User: The target is an ABM domain-containing protein from Bacillales.

Target sequence: MIIIHAKFYVNPEKREGFLAEVKPLIAESQAEEGNIYYDLYEQSEQKNVFIMVEAWRDSEAVKFHNATSHFTSFAGKAGEFLSAPLEVKLYNAEETNV

Starting nanobody, numbered sequentially along the chain: QVQLQESGGGVVGPGGSLRLACAFSGRTDSILLAAWFRQTPGEERDFVAAISDDGSYTSYGDFVEGRFTITRDNAKNTVNLQMNFLKPEDTADYYCAAITYSRGGYIFQYWGQGTQVTVSS

Folding the sequences together gives this model.
């Protein structure tokens, strides 16, 4: 299972544009066969700091996702919404019972 | 660390064809995704086509309507866009862009200078 954390520092003046563009991205990403979950969260104490929390079945699912029109279209625009560099971390992970 | 250079733009009549090429140089083995975008003056950049590093996955913008084909030749370090049945609405600057493994996913970090396509009526 591949876990992705993508952290967005959104320019306050661009907030509404960012949320409008990310909405179809979320919906279409959740419809992909290889997607386990794809959800956007806002930091409760820091307005306009968001994290996309993603889970994918495997690296092939991530490769497919990266080539989709909904992801690629958003990726072409994403930089214009940000006030600081995007932070992305990927993990190869498995669910555990401690 | 990756440089992109477009070529193949020009002027054609409606219904004509052009083939765009994007040549990669530098750390070309780090490219995860390559894409074509287009832009007309005063408008936002439109997604045209994307291709995965091994060519196994492709996608196209809705306006393409089956008229364009993206291909990749890793031996030549090129990505090509075959454009058929061109319409005046396809007139734009065309840019190739790339995402690399070094930063993961959400931003095209590398862009070419663009090549102009003009479809004259």
């Amino acid at each position: 299972m591949i876990i992705i954390h993508a952290k967005f520092y959104v320019n306050p003046e661009k907030r509404e544009g960012f949320l409008a563009e990310v909405k179809p991205l979320i919906a279409e990403s959740q419809a992909e066969e290889g997607n386990i979950y794809y959800d956007l969260y806002e930091q409760s104490e820091q307005k306009n700091v968001f994290i996309m929390v993603e889970a994918w079945r495997d690296s092939e699912a991530v490769k497919f996702h990266n080539a989709t029109s909904h992801f690629t279209s958003f990726a072409g625009k994403a930089g214009e919404f940000l006030s600081a560099p995007l932070e992305v971390k990927l993990y190869n992970a498995e669910e555990t019972n401690v | 660390q990756v440089q992109l250079q477009e070529s193949g733009g020009g002027v054609v009549g409606p219904g004509g064809s052009l083939r765009l090429a994007c040549a990669f140089s530098g750390r070309t083995d780090s490219i995860l995704l390559a894409a074509w975008f287009r832009q007309t003056p005063g408008e936002e950049r439109d997604f045209v086509a994307a291709i995965s590093d091994d060519g196994s996955y492709t996608s196209y913008g809705d306006f393409v309507e089956g008229r364009f084909t993206i291909t990749r030749d890793n031996a030549k370090n090129t990505v090509n866009l075959q454009m058929n049945f061109l319409k005046p609405e396809d007139t734009a600057d065309y840019y190739c862009a790339a995402i690399t493994y070094s930063r993961g996913g959400y931003i095209f970090q590398y862009w070419g200078q663009g090549t102009q396509v003009t479809v004259s009526s």

All structures and effects on binding here are predictions, drawn from computed models of the interface rather than measurements.

What happens with D54Y and Y106F in the nanobody?

Expert: The modelled interface deteriorates sharply. In CDR2, Asp54's salt bridge to target Lys63 disappears. In CDR3, Tyr106 hydrogen-bonds to target Tyr38 and Glu54, whereas Phe106, lacking the hydroxyl, packs against Phe71, Val88 and Leu90. Either polar loss could matter, and the starting design remains the running best.

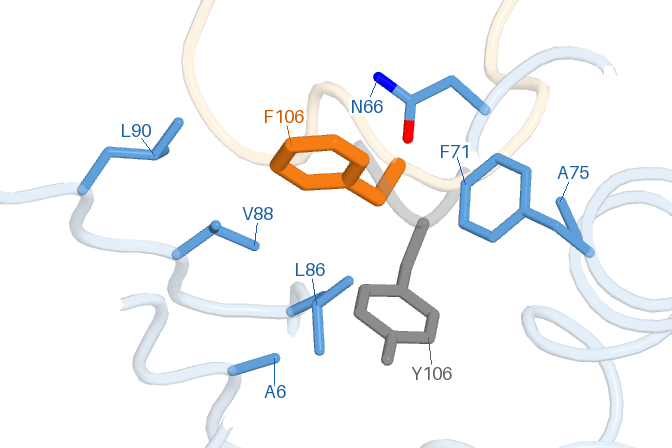
Y106F near target Phe71, Val88 and Leu90, with the old side chain gray, the new one orange and target residues blue. In every panel, a dashed line is a polar contact in that particular model; the discussion ignores those that don't recur across predictions.

User: How about L32F with Q109A?

Expert: Predicted affinity increases, making this the running best. Leu32 in CDR1 only grazes target Asn66, but the larger Phe32 packs against both Asn66 and Phe71. The pose shifts, bringing the binder's Leu33 onto target Phe71 and Thr72, and its Tyr101 into a hydrogen bond with the Val88 backbone. Neither residue at 109 makes steady contact, so aromatic packing is a plausible, though not isolated, cause.

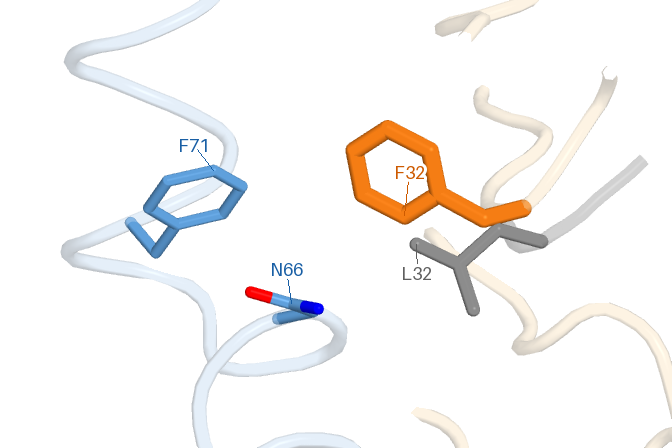
L32F beside target Asn66 and Phe71.

User: Building on that, what do L33F, S56G and S59D do?

Expert: The modelled interface deteriorates badly, leaving no reliable pose. In the running best, Leu33 fits against target Asn66, Ala67, Phe71 and Thr72, Ser56 brushes Lys63, and Ser59 hydrogen-bonds to the Ala67 and Ser69 backbone. A ring at 33 may be too bulky, and aspartate cannot donate hydrogen bonds as serine does.

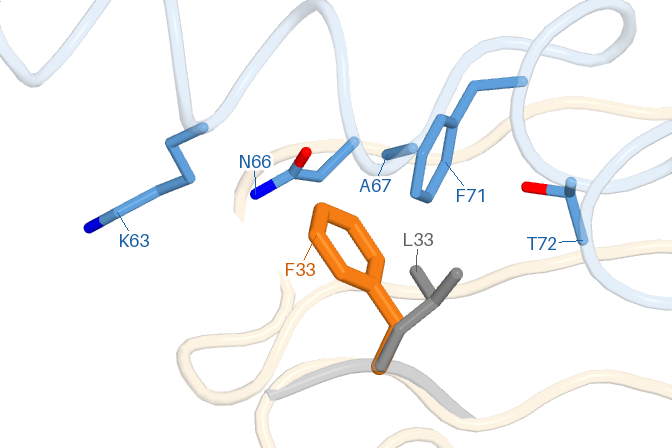
L33F, overlaid on the earlier pose, near target Asn66, Ala67, Phe71 and Thr72.

User: And F32Q plus D54Q?

Expert: Predicted affinity decreases. Gln32 gives up the packing on target Phe71 and only skims Asn66, while neutral Gln54 loses the salt bridge to Lys63. The pose also moves, taking the binder's Leu33 off Phe71. Both substitutions remove chemistry that appears to suit the target, and neither is kept.

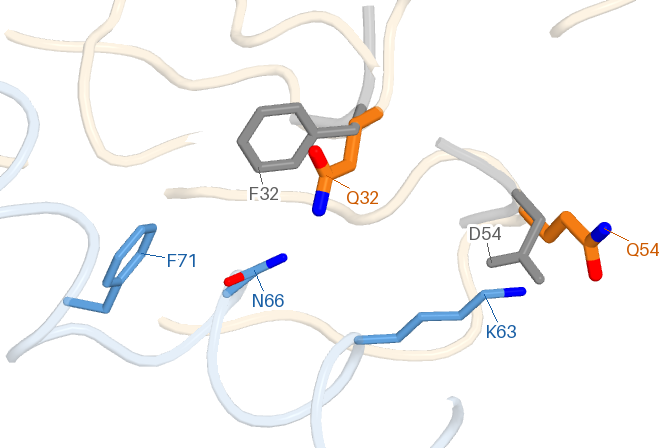
F32Q and D54Q with target Lys63, Asn66 and Phe71.

User: What about F32W and Y101T?

Expert: With this pair the modelled interface deteriorates. Trp32 lies against target Lys63 and Asn66 instead of reaching Phe71, and the pose shifts. Short Thr101 loses both Tyr101's backbone hydrogen bond and its packing on target Val88 and Leu90. A bigger ring at 32 apparently does not guarantee the same fit.

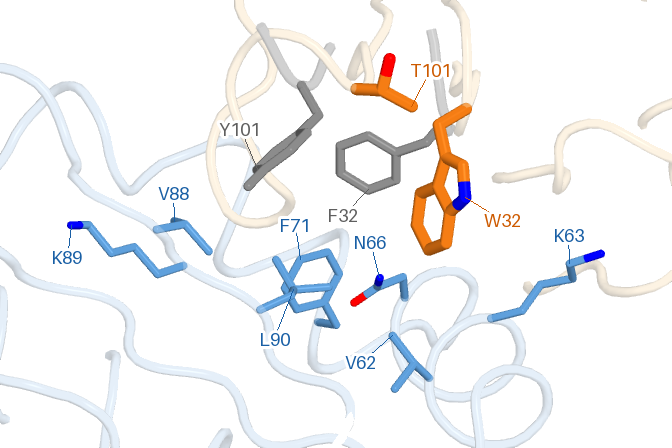
F32W and Y101T with target Lys63, Asn66, Phe71, Val88 and Leu90.

User: How does the design with S102D and G104N fare?

Expert: Its predicted affinity increases, and it becomes the running best. Neither new CDR3 residue holds a steady contact, and Gly104's backbone hydrogen bond to target Lys89 is lost. Elsewhere, the binder's Ile99 gains packing on target Ala75, and Ala109 on Gly76. The loop may settle differently, but the substituted residues' own contacts do not explain the gain.

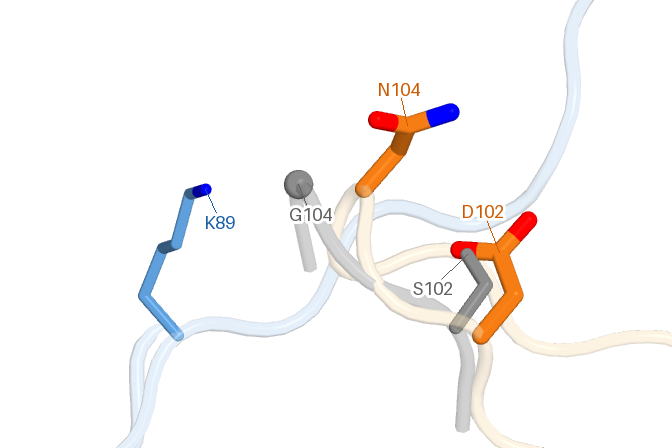
G104N and S102D near target Lys89.

User: What follows from L33F with S59V?

Expert: A large deterioration of the modelled interface, with no dependable pose. Valine lacks the hydroxyl that lets Ser59 bond to the backbone of target Ala67 and Ser69, and Phe33 may crowd the space beside Asn66 and Phe71. Both designs containing Phe33 also replace Ser59, so the two effects cannot be separated.

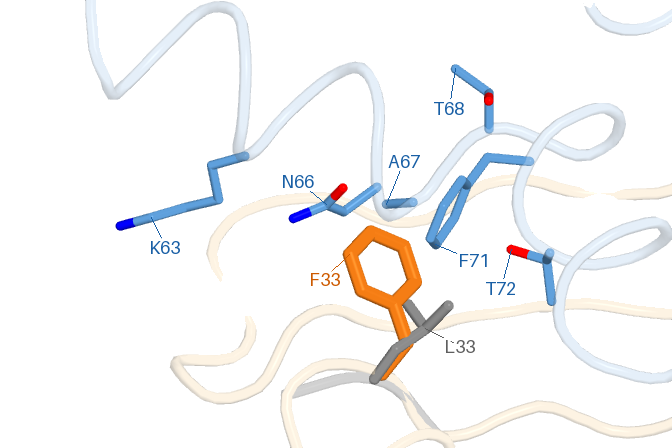
L33F, superimposed on the earlier pose, beside target Asn66, Ala67, Phe71 and Thr72.

User: What if the substitutions are F32Y and A109Q?

Expert: The modelled interface deteriorates. Tyr32 still packs on target Asn66 but loses Phe71 as the pose shifts, and Gln109 gives up alanine's contact with Gly76. The added hydroxyl may suit the aromatic patch poorly, while a small side chain may fit better against the target's glycine.

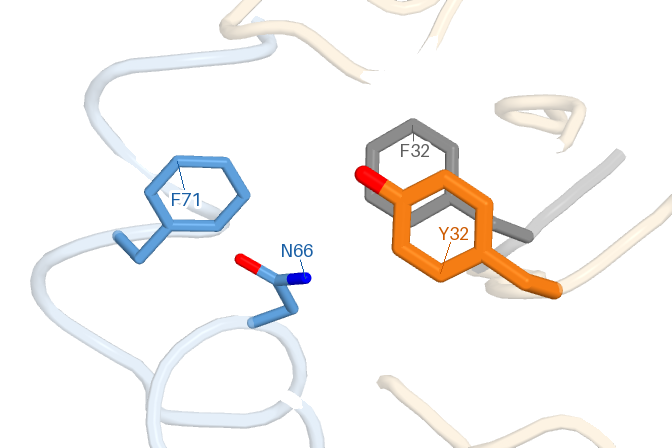
F32Y next to target Asn66 and Phe71.

User: And F32Y together with S52Q and D54N?

Expert: Predicted affinity decreases steeply, and the pose becomes uncertain. Asn54 lacks the charge to pair with target Lys63, and Gln52 adds bulk where serine sits lightly against Lys63 and Ala67. Since the other Tyr32 design suffers less, these CDR2 substitutions probably contribute.

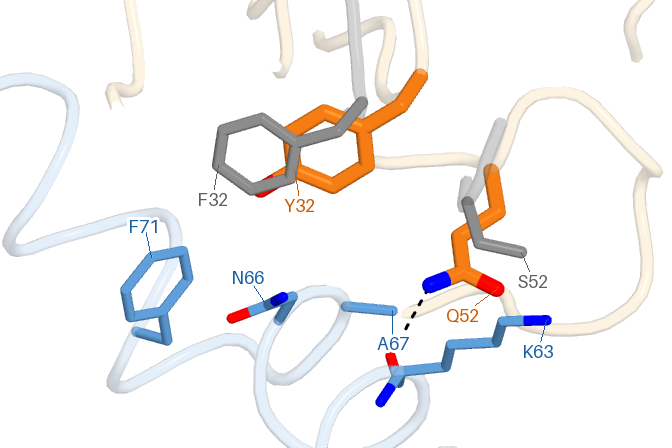
F32Y and S52Q near target Lys63, Asn66, Ala67 and Phe71.

User: What do I99L and G105R do in CDR3?

Expert: They decrease predicted affinity. Leu99 packs on target Phe71 instead of Ala75. Arg105 touches target Leu90 but loses Gly105's backbone-to-backbone hydrogen bond with Val88. In the shifted pose, the binder's Phe32 and Leu33 both leave Phe71. Glycine's flexibility may help the loop pair with the target strand.

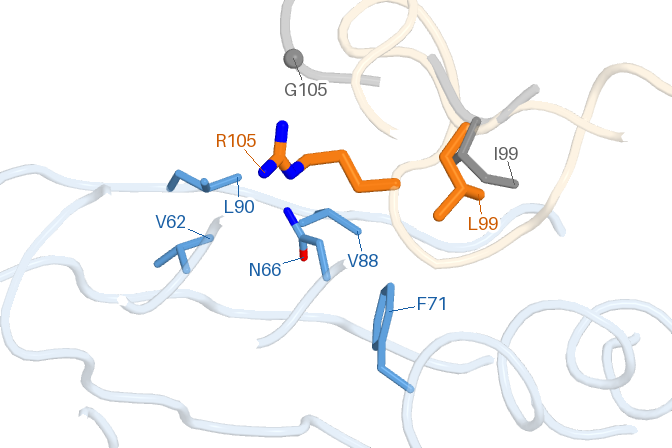
G105R and I99L near target Phe71, Val88 and Leu90, with the old binder laid onto the new pose.

User: How about Y57F and Y106H?

Expert: Here the modelled interface deteriorates greatly. Phe57 preserves the packing on target Lys63 and Phe64 but cannot make Tyr57's hydrogen bond to Glu60. Tyr106 lies against target Pro85 and Glu87 in the running best, and His106 does likewise. The missing hydroxyl at 57 is the visible loss, although histidine's smaller, more polar ring could also be costly.

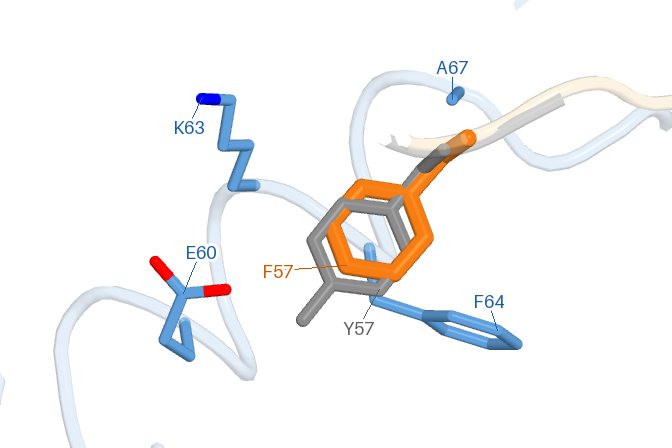
Y57F with target Glu60, Lys63 and Phe64.

User: What comes of L33T, T58M and Y101M?

Expert: The modelled interface improves, and all three enter the running best. Thr33 trades leucine's broad packing for a hydrogen bond to the backbone of target Asn66, which it still touches. Met101 keeps the packing on target Val88 and Leu90 without tyrosine's hydrogen bond. Position 58 hardly contacts Ala67 either way, though the binder's Ala50 now packs there. Thr33's bond may help, but no design tests it alone.

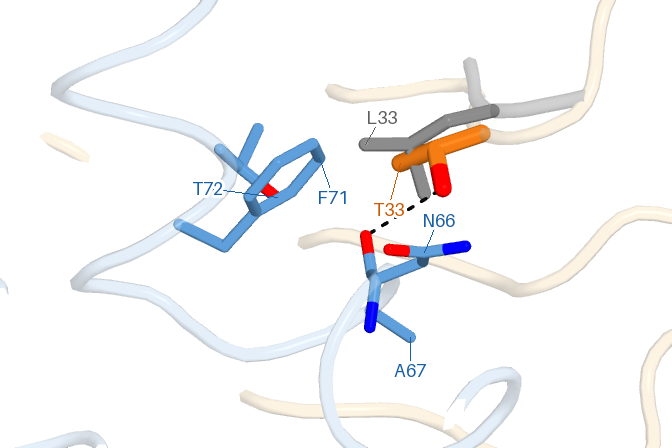
L33T among target Asn66, Ala67, Phe71 and Thr72.

User: From there, what about Y57E, G105N and I107A?

Expert: Predicted affinity decreases by a wide margin. Glu57 retains only the contact with target Phe64 and brings a negative charge toward Glu60. Asn105 and Ala107 lose the backbone hydrogen bonds to target Val88 and Leu86, along with Ile107's packing on both. The pose shifts, probably because CDR2 and CDR3 loosen together.

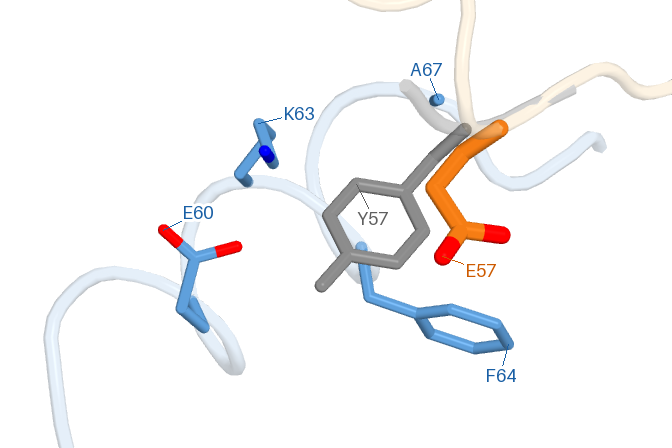
Y57E near target Glu60, Lys63 and Phe64.

User: And S52W, Y57N and A109K?

Expert: The modelled interface deteriorates so far that no pose is trustworthy. Tryptophan and lysine add bulk where Ser52 meets target Lys63 and Ala109 meets Gly76. Asn57 lacks the ring that covers target Lys63 and Phe64. Any of these could be responsible.

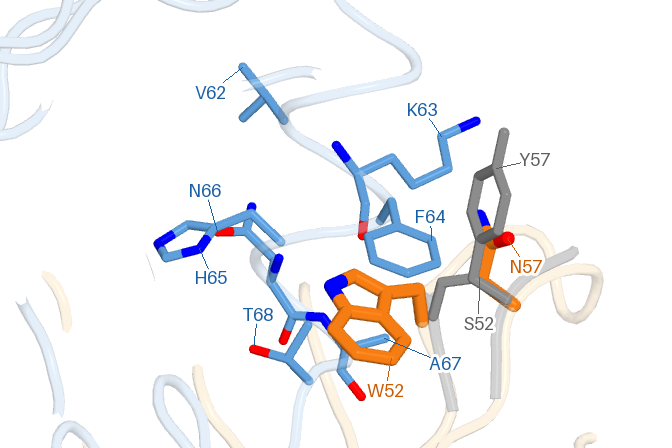
Y57N and S52W, overlaid on the earlier pose, along target residues Val62 to Thr68.

User: What is the effect of T33L with Y106R?

Expert: There is a large decrease in predicted affinity. Leu33 regains its broad packing but forfeits the hydrogen bond to target Asn66, and Arg106 touches Pro85 without reaching Glu87. A new salt bridge from the binder's Glu44 to target Lys77 does not compensate. Leu33 is tolerated in earlier designs, so losing the tyrosine may matter considerably.

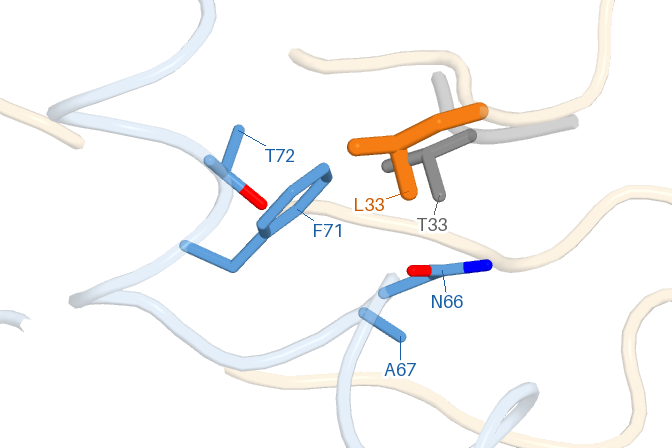
T33L beside target Asn66, Ala67, Phe71 and Thr72.

User: And T33L with I99T?

Expert: This modelled interface also deteriorates sharply. Leu33 packs on target Asn66 and Ala67 without the hydrogen bond, and the smaller, polar Thr99 loses Ala75. The pose moves, pulling the binder's Phe32 off target Phe71. Both reversions to leucine are consistent with a preference for Thr33, but each has an accompanying substitution.

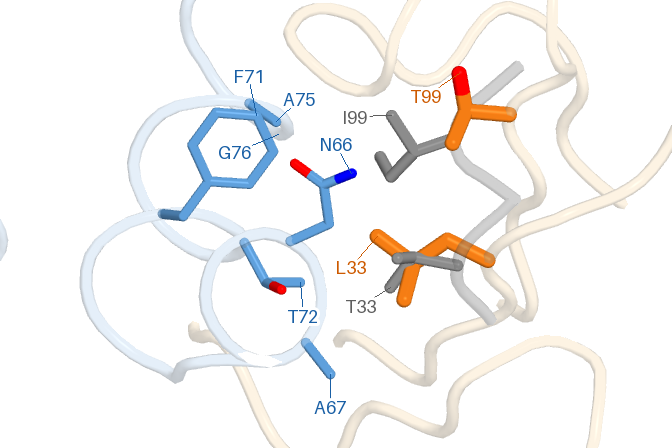
T33L and I99T with target Asn66, Ala67, Phe71 and Ala75.

User: Which design is best overall, and what does this target want?

Expert: The best carries L32F, L33T, T58M, Y101M, S102D, G104N and Q109A. Its interface is confidently modelled, and its predicted affinity is far above the starting design's.

Final sequence: QVQLQESGGGVVGPGGSLRLACAFSGRTDSIFTAAWFRQTPGEERDFVAAISDDGSYMSYGDFVEGRFTITRDNAKNTVNLQMNFLKPEDTADYYCAAITMDRNGYIFAYWGQGTQVTVSS

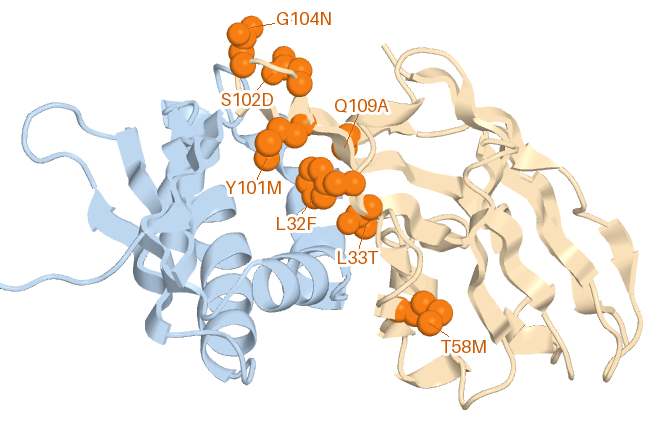
The final complex, with the target pale blue, the binder pale orange and side chains that differ from the start as orange spheres.

The evidence comes from combined substitutions, so preferences at single positions are inferences. Along the target's helical surface, the predictions favor Phe32 against Phe71 and a small hydrogen-bond donor, Thr33, at Asn66. They also favor an acidic Asp54 for Lys63, both the ring and hydroxyl of Tyr57 for Phe64 and Glu60, and Ser59 for the backbone of Ala67 and Ser69. The binder's framework residues Phe37 and Phe47, never varied, pack around target Thr72.

In CDR3, the predictions favor Gly105 and Ile107 pairing with the backbone of target Val88 and Leu86, hydrophobic Met101 over Val88 and Leu90, and Tyr106 against Pro85 and Glu87. Ile99 and a small Ala109 suit target Ala75 and Gly76.

They disfavor designs that add bulk at binder positions 33, 52 or 109, remove the charge at 54, replace Phe32 or Ser59, give up either tyrosine at 57 or 106, or break CDR3's backbone pairing with target Leu86 and Val88.